Target, a bacterial BolA family transcriptional regulator: MDINQLILLVKSKIEQKILTQSILIKDNTYLHKKHLSHQEGKFHLKMIIKSDELKKHNKLQATRIIYNILDEEIKEYIHSLEILVN

Starting design, a 93-residue minibinder: NELEDSDIIIRFPPGDAMADIFARLLNGEINVAQATAIAAEEGVTLVREEFYEAVDKKTGEKTAVLRLTYSSGATLVLRLSKDELRELFPPPN

Folding the sequences together gives this model.
């Protein structure tokens, strides 16, 4: 699993469960100037999600929803996750 | 300040047990004391629990920041309203 495949997977899983106006996923791991396709470590992601559906929830509830959608990816591939819901 | 543009920050160094523990905490299945007790069974102890007030730069609203740091390096940082804090901690009394 490389970082681009991970970003596409994460975006797809969120969009399958939540109606979003936009979703931006940033990879901060790439700033260390390494190819990430075969790295043993986990990746660093920041997610900026615009969703009227998520905005019906408070921040904690929105975070729960996202965390539960991505629980496998968080365990397997993600070292650090930042979330902003707009 | 790491939370200026984020609602939540989660870090998972080696020692994946905390990822499951944080999931259960966020889902309301356990509280912080219970999460810390379960972590201790895995050899991971709570090192720091910090509360402070912050201001949301976009809205000007006062928020509370909770930072939990565990001995493995696992970290949970939440920018919460007072109501959200009440969900994670039992009401007083």
């Amino acid at each position: 699993m490389d970082i681009n495949q991970l970003i596409l997977l994460v975006k797809s899983k969120i969009e399958q469960k939540i109606l979003t106006q936009s979703i931006l996923i940033k990879d901060n791991t790439y700033l260390h100037k390494k190819h990430l396709s075969h790295q043993e470590g986990k990746f660093h992601l920041k997610m900026i999600i615009k969703s009227d559906e998520l905005k019906k929830h408070n921040k904690l509830q929105a975070t729960r929803i996202i965390y539960n959608i991505l629980d496998e990816e968080i365990k397997e591939y993600i070292h650090s996750l930042e979330i902003l819901v707009n | 300040n790491e939370l200026e543009d984020s609602d939540i920050i989660i870090r998972f160094p080696p020692g994946d047990a905390m990822a499951d523990i944080f999931a259960r905490l966020l889902n309301g299945e356990i509280n912080v004391a219970q999460a810390t007790a379960i972590a201790a069974e895995e050899g991971v102890t709570l090192v720091r629990e910090e509360f402070y007030e912050a201001v949301d730069k976009k809205t000007g609203e006062k928020t509370a920041v909770l930072r939990l740091t565990y001995s493995s390096g696992a970290t949970l940082v939440l920018r919460l309203s007072k109501d959200e804090l009440r969900e994670l901690f039992p009401p007083p009394n």

The site combines a target strand, S80 to N86, with a helical surface from K59 to K75. The binder's first strand pairs with the target strand through backbone hydrogen bonds, its first helix lies against target Y67, and its third helix meets target L60. All structures and effects on binding described here come from computation, with none measured in a laboratory. Each mutant is built on, and compared with, the working design, meaning the best so far.

The first mutant combines D16Y, L26S and E87I. Binder D16 has no lasting partner, L26 rests on target Y67, and E87 touches target L60, hydrogen-bonds to N58 and forms a salt bridge with R64. Due to these edits, the predicted interaction is severely undermined. No reliable pose emerges, so new contacts cannot be read. Removing both a nonpolar contact and a charge pair may be responsible. The starting design stays.

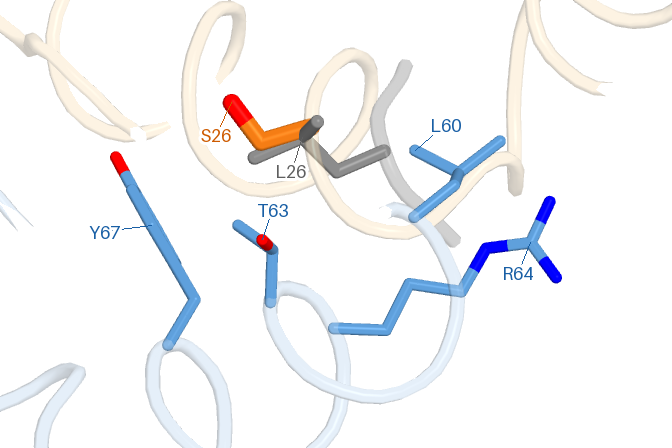
L26S laid onto the earlier pose, with the old side chain gray, the new one orange, and target L60, T63, R64 and Y67 blue. Dashes in these pictures mark polar contacts in a single prediction; the text counts only contacts that most of the models share.

Next come I8M and A23K. Binder I8, on the first strand, sits against target T63 and I83, while A23, on the first helix, touches target Y67. The pair is a predicted gain for binding. M8 additionally reaches target Y67, and K23 keeps its tyrosine contact while forming a salt bridge with target D71. Longer reach plausibly helps at either position, and both edits enter the working design.

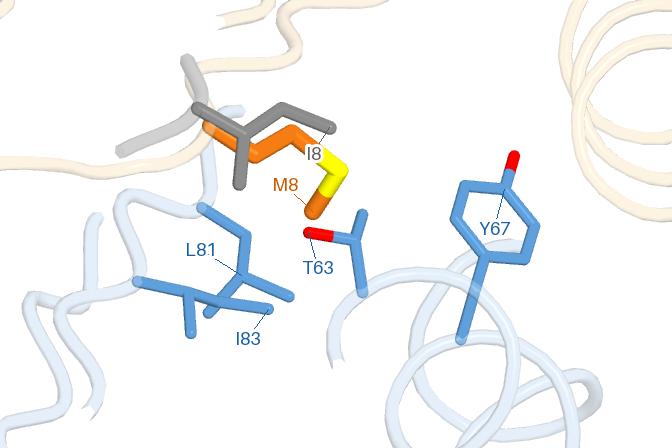
I8M beside target T63, Y67, L81 and I83.

M8L, P14Y and N27M follow. Binder M8 contacts target T63, Y67 and I83, P14 grazes target K42, and N27 touches target R64 and hydrogen-bonds to N68. Predicted binding after these edits: about unchanged. L8 keeps the same partners, Y14 only brushes target E40, and M27 trades the N68 hydrogen bond for packing. Leucine seems an adequate substitute for methionine here, but the mutant is not adopted.

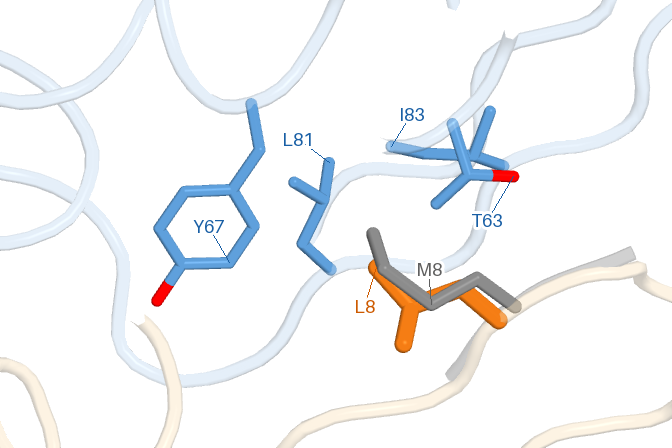
M8L beside target T63, Y67, L81 and I83.

Consider D5N and P14R, at binder loop positions that only skim the target, D5 at K46 and L84, and P14 at K42. The pair is expected to leave binding much as it is. N5 makes a hydrogen bond involving backbone with target K46, and R14 finds no steady partner. Both positions appear peripheral in this pose, and neither edit is kept.

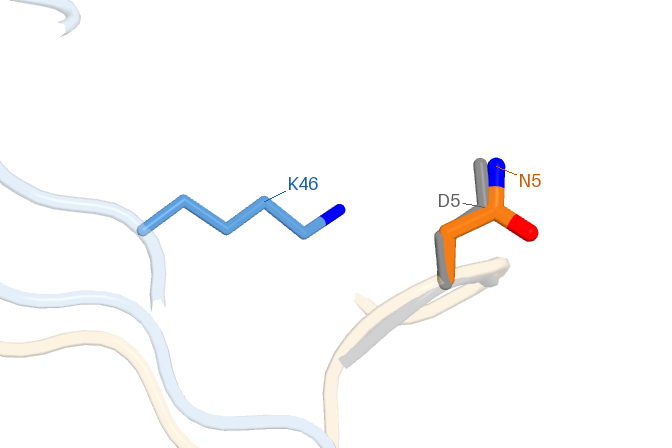
D5N near target K46.

I9A and P13R alter the first strand, where I9 lies on target E82 and P13 grazes target H79. In this mutant, modelled binding is preserved. A9 makes only faint contact with target L81 and E82, and R13 with H79, suggesting that neither side chain carries much load in this arrangement. The working design stands.

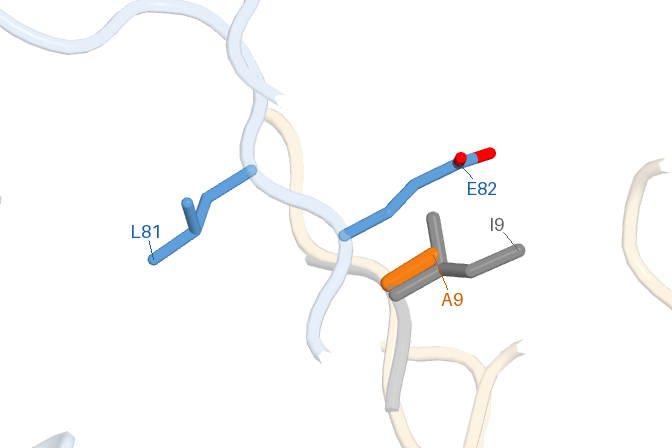
I9A near target L81 and E82.

M8I and K23A restore two starting residues, alongside A17G. Binder M8 and K23 both touch target Y67, K23 also pairs with target D71, and A17 has no steady contact. Due to these edits, the computed interaction is undermined. I8 falls short of the tyrosine and A23 cannot form the salt bridge. Those losses are a likely cause, though glycine may also loosen the helix. M8 and K23 stay.

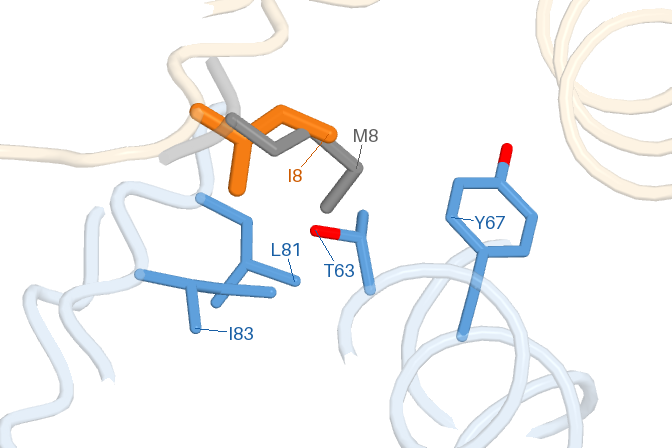
M8I beside target T63, Y67, L81 and I83.

F12I, P13H and P14L rewrite the end of the first strand. Binder F12 touches target I74 and pairs its backbone with H79, while the two prolines hardly reach the target. The trio is a predicted gain for binding and is carried forward.

The pose shifts: I12 now pairs with target L81 and touches Y67, H13 hydrogen-bonds to target H79, and L14 takes over the backbone pairing with H79. Further along, binder I10 pairs with target I83, and binder D7 with target V85. The register, meaning which residues face each other across the strands, has slid by two. Proline has no backbone NH to donate, so replacing the prolines may permit this longer pairing. Earlier lessons about the strand may no longer apply.

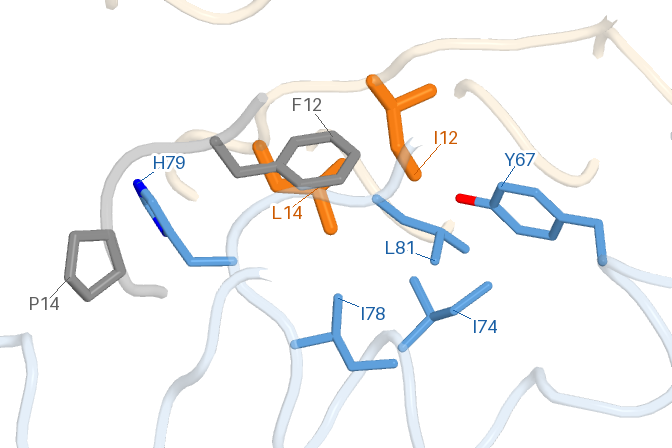
F12I and P14L, with the old binder laid onto the new pose, near target Y67, I74, H79 and L81.

The next mutant carries M8V and E87I. Binder M8 now lies across target E82 and L84, and E87 forms a salt bridge with target R64. Predicted binding after these edits: sharply reduced. V8 retains only L84, I87 touches target L60 in place of the salt bridge, and binder D7 loses its pairing with target V85. Either the missing charge pair or a frayed strand could explain this, and the mutant is dropped.

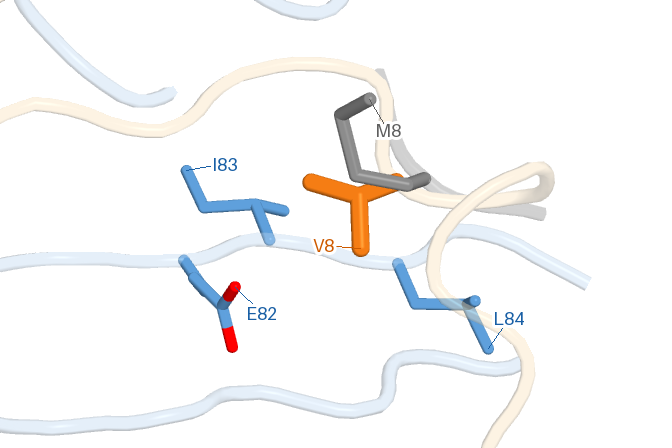
M8V beside target E82, I83 and L84.

Consider F22L, E61M and E84W. Binder F22 brushes target Y67, E61 has no steady partner, and E84 hydrogen-bonds to target N58 and the backbone of L60. The combination is expected to worsen binding greatly, and it yields no trustworthy pose. A carboxylate suits the exposed NH groups at the start of a helix, a role tryptophan cannot fill, so E84W is a reasonable suspect, though it is not tested alone. Nothing is kept.

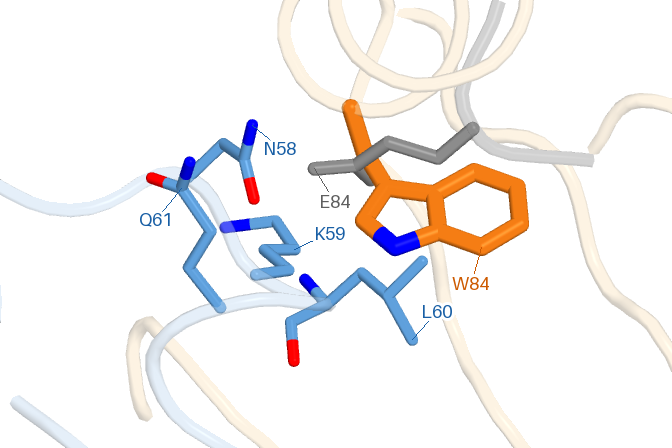
E84W laid onto the earlier pose, near target N58, K59, L60 and Q61.

I10L comes alone. Binder I10 nestles among target T63, Y67 and I83. In this mutant, modelled binding is enhanced, and L10 joins the working design. Its partners are the same, but binder L78 now reaches target L60 and T63, and binder E84 gains a hydrogen bond to the backbone of target Q61. Leucine branches farther from the backbone than isoleucine, which may let the surfaces settle together better.

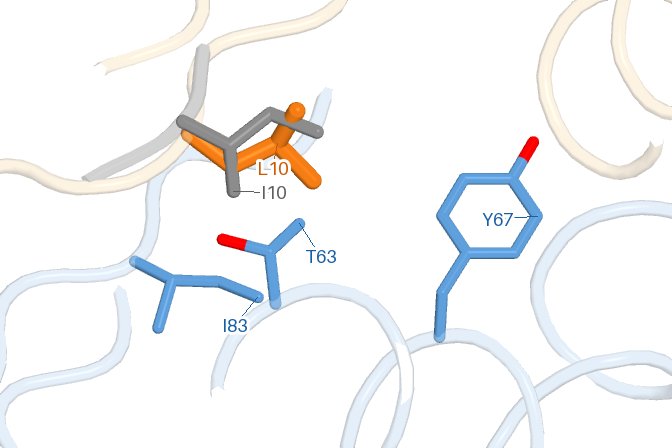
I10L among target T63, Y67 and I83.

L10V, R79L and L80D change that same position and two on the fourth strand, where R79 touches target K59 and L80 touches target L60. With these edits, the predicted interaction is essentially undisturbed. V10 loses target Y67 and L79 makes only glancing contact, while D80 hydrogen-bonds to the backbone of target K59 and L60. Gains and losses may cancel, and the working design stays.

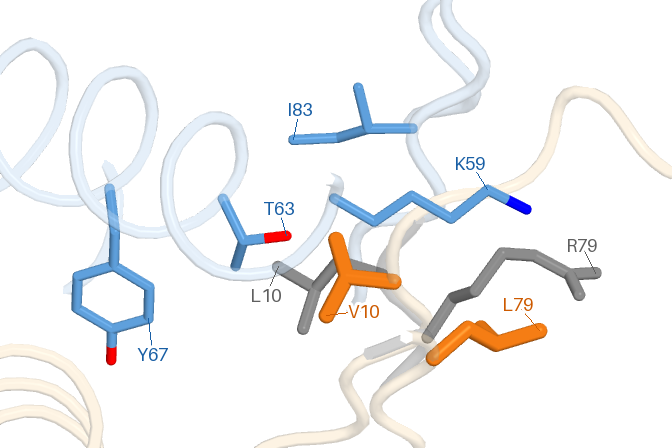
L10V and R79L with target K59, T63, Y67 and I83.

M18S, V44D and L85I replace three binder residues with no lasting target contact. The set is a computed gain for binding, and all three are kept. S18 just grazes target Y67, and D44 and I85 still have no steady partner, so the contacts do not explain the result.

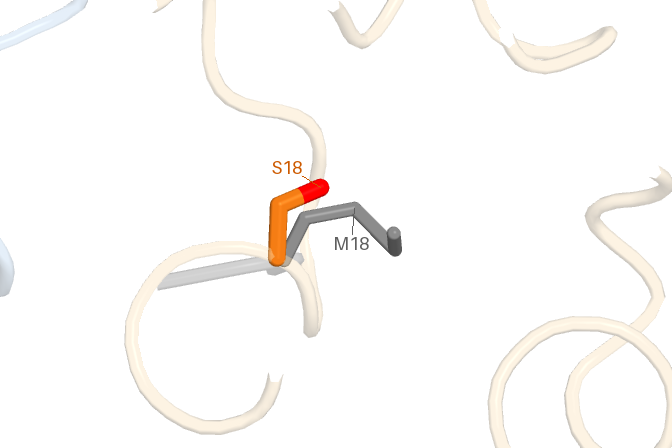
M18S, with no target residue close enough to be drawn.

Next are I9A, R11F and K23E. Binder I9 now fits against target A62, T63, I83 and V85, while R11 and K23 form salt bridges with target E82 and D71, respectively. Predicted binding after these edits: greatly reduced, with no dependable pose. The mutant removes both charge pairs and puts an acid near D71, which probably repels it. I9A, tolerated in the old register, may also cost more now that the position is enclosed. None is carried forward.

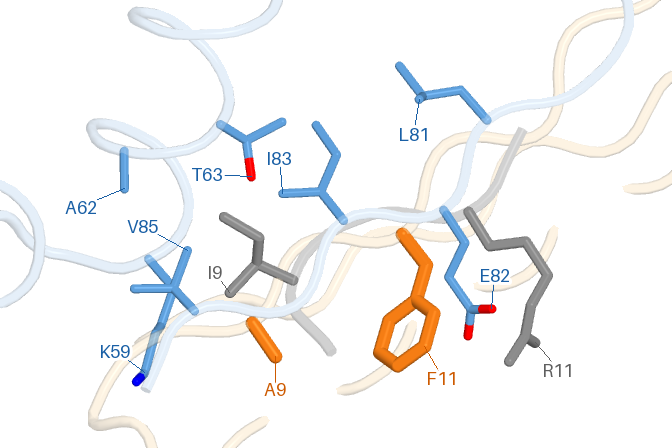
I9A and R11F laid onto the earlier pose, near target A62, T63, E82, I83 and V85.

Consider N27D, R79E and S81R. Binder N27 hydrogen-bonds to target N68, R79 leans on target K59, and S81 touches target N58 and hydrogen-bonds to the K59 backbone. These edits are expected to worsen binding and are set aside. D27 keeps its hydrogen bond and E79 gains a salt bridge with K59, but R81 loses the backbone bond. Arginine may be too bulky where serine fits, and a new salt bridge evidently need not offset other changes.

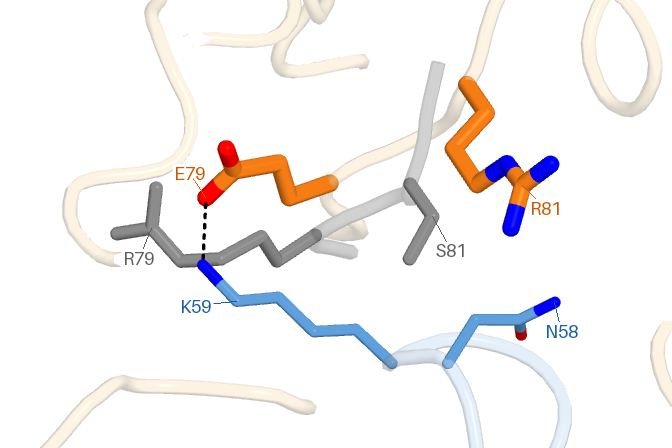
R79E and S81R near target N58 and K59.

I9N and L10V alter the middle of the first strand, where the old side chains together cover target A62, T63, Y67, I83 and V85. In this mutant, modelled binding is greatly diminished. N9 hydrogen-bonds to the backbone of target V85 but gives up packing against A62, T63 and I83, and V10 again loses Y67. Since L10V appeared earlier in a neutral mutant, suspicion falls more on placing polar asparagine in a largely nonpolar niche, though neither edit is isolated. Both are dropped.

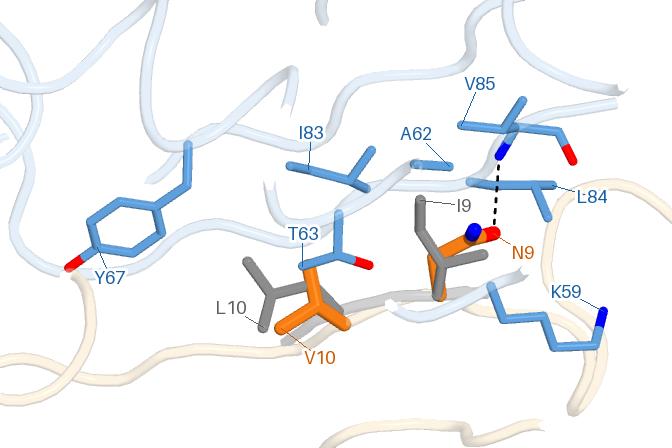
I9N and L10V among target A62, T63, Y67, I83 and V85.

H13P, L14Y and R79P come together. Binder H13 touches target S80, L14 rests on target I74 and pairs with H79, and R79 meets target K59. Due to these edits, the predicted interaction is severely undermined, and no convincing pose remains. The starting design accommodated P13 in its own register, but prolines may now disrupt either strand, and tyrosine may crowd position 14. The working design is retained.

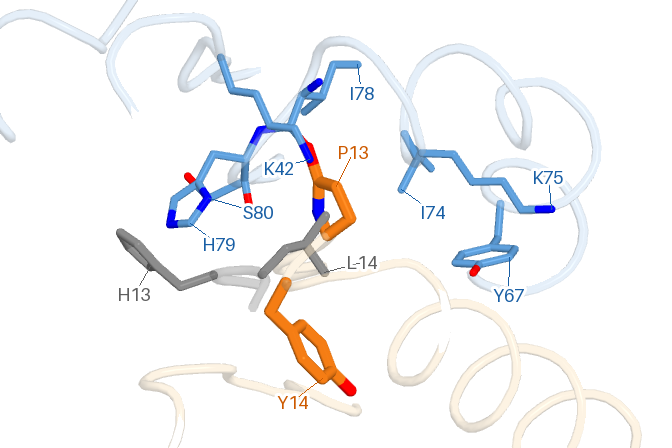
L14Y and H13P laid onto the earlier pose, near target Y67, I74, H79 and S80.

The best design overall is the one completed by M18S, V44D and L85I, which also carries I8M, I10L, F12I, P13H, P14L and A23K. It is predicted to bind far better than the start, with a confidently modelled interface.

Its sequence: NELEDSDMILRIHLGDASADIFKRLLNGEINVAQATAIAAEEGDTLVREEFYEAVDKKTGEKTAVLRLTYSSGATLVLRLSKDEIRELFPPPN

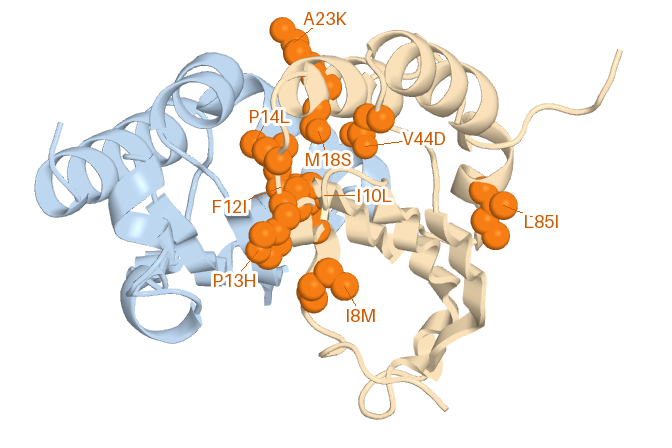
The whole final complex, with the target pale blue, the binder pale orange, and side chains that differ from the start as orange spheres.

The predictions favor a binder strand paired along the target's edge, with binder positions 7, 9, 10, 12 and 14 making backbone hydrogen bonds from target V85 to H79. Aliphatic side chains suit the adjoining nonpolar surface: binder I9 against target A62, I83 and V85, binder L10 and I12 against target Y67, and binder L14 against target I74. Leucine over isoleucine at position 10 is the only preference shown by a lone edit; the others are inferred from combinations.

Around that core, the predictions favor complementary charges, with binder R11 facing target E82, binder K23 facing target D71, and binder E87 facing target R64. They also favor hydrogen-bond acceptors, binder S81 and E84, at the start of the target helix from K59 to Q61. They disfavor combinations that remove or reverse those charges, make position 9 small or polar in the final register, strip the leucine from position 26, put bulky residues at 81 or 84, or introduce prolines into the contacting strands.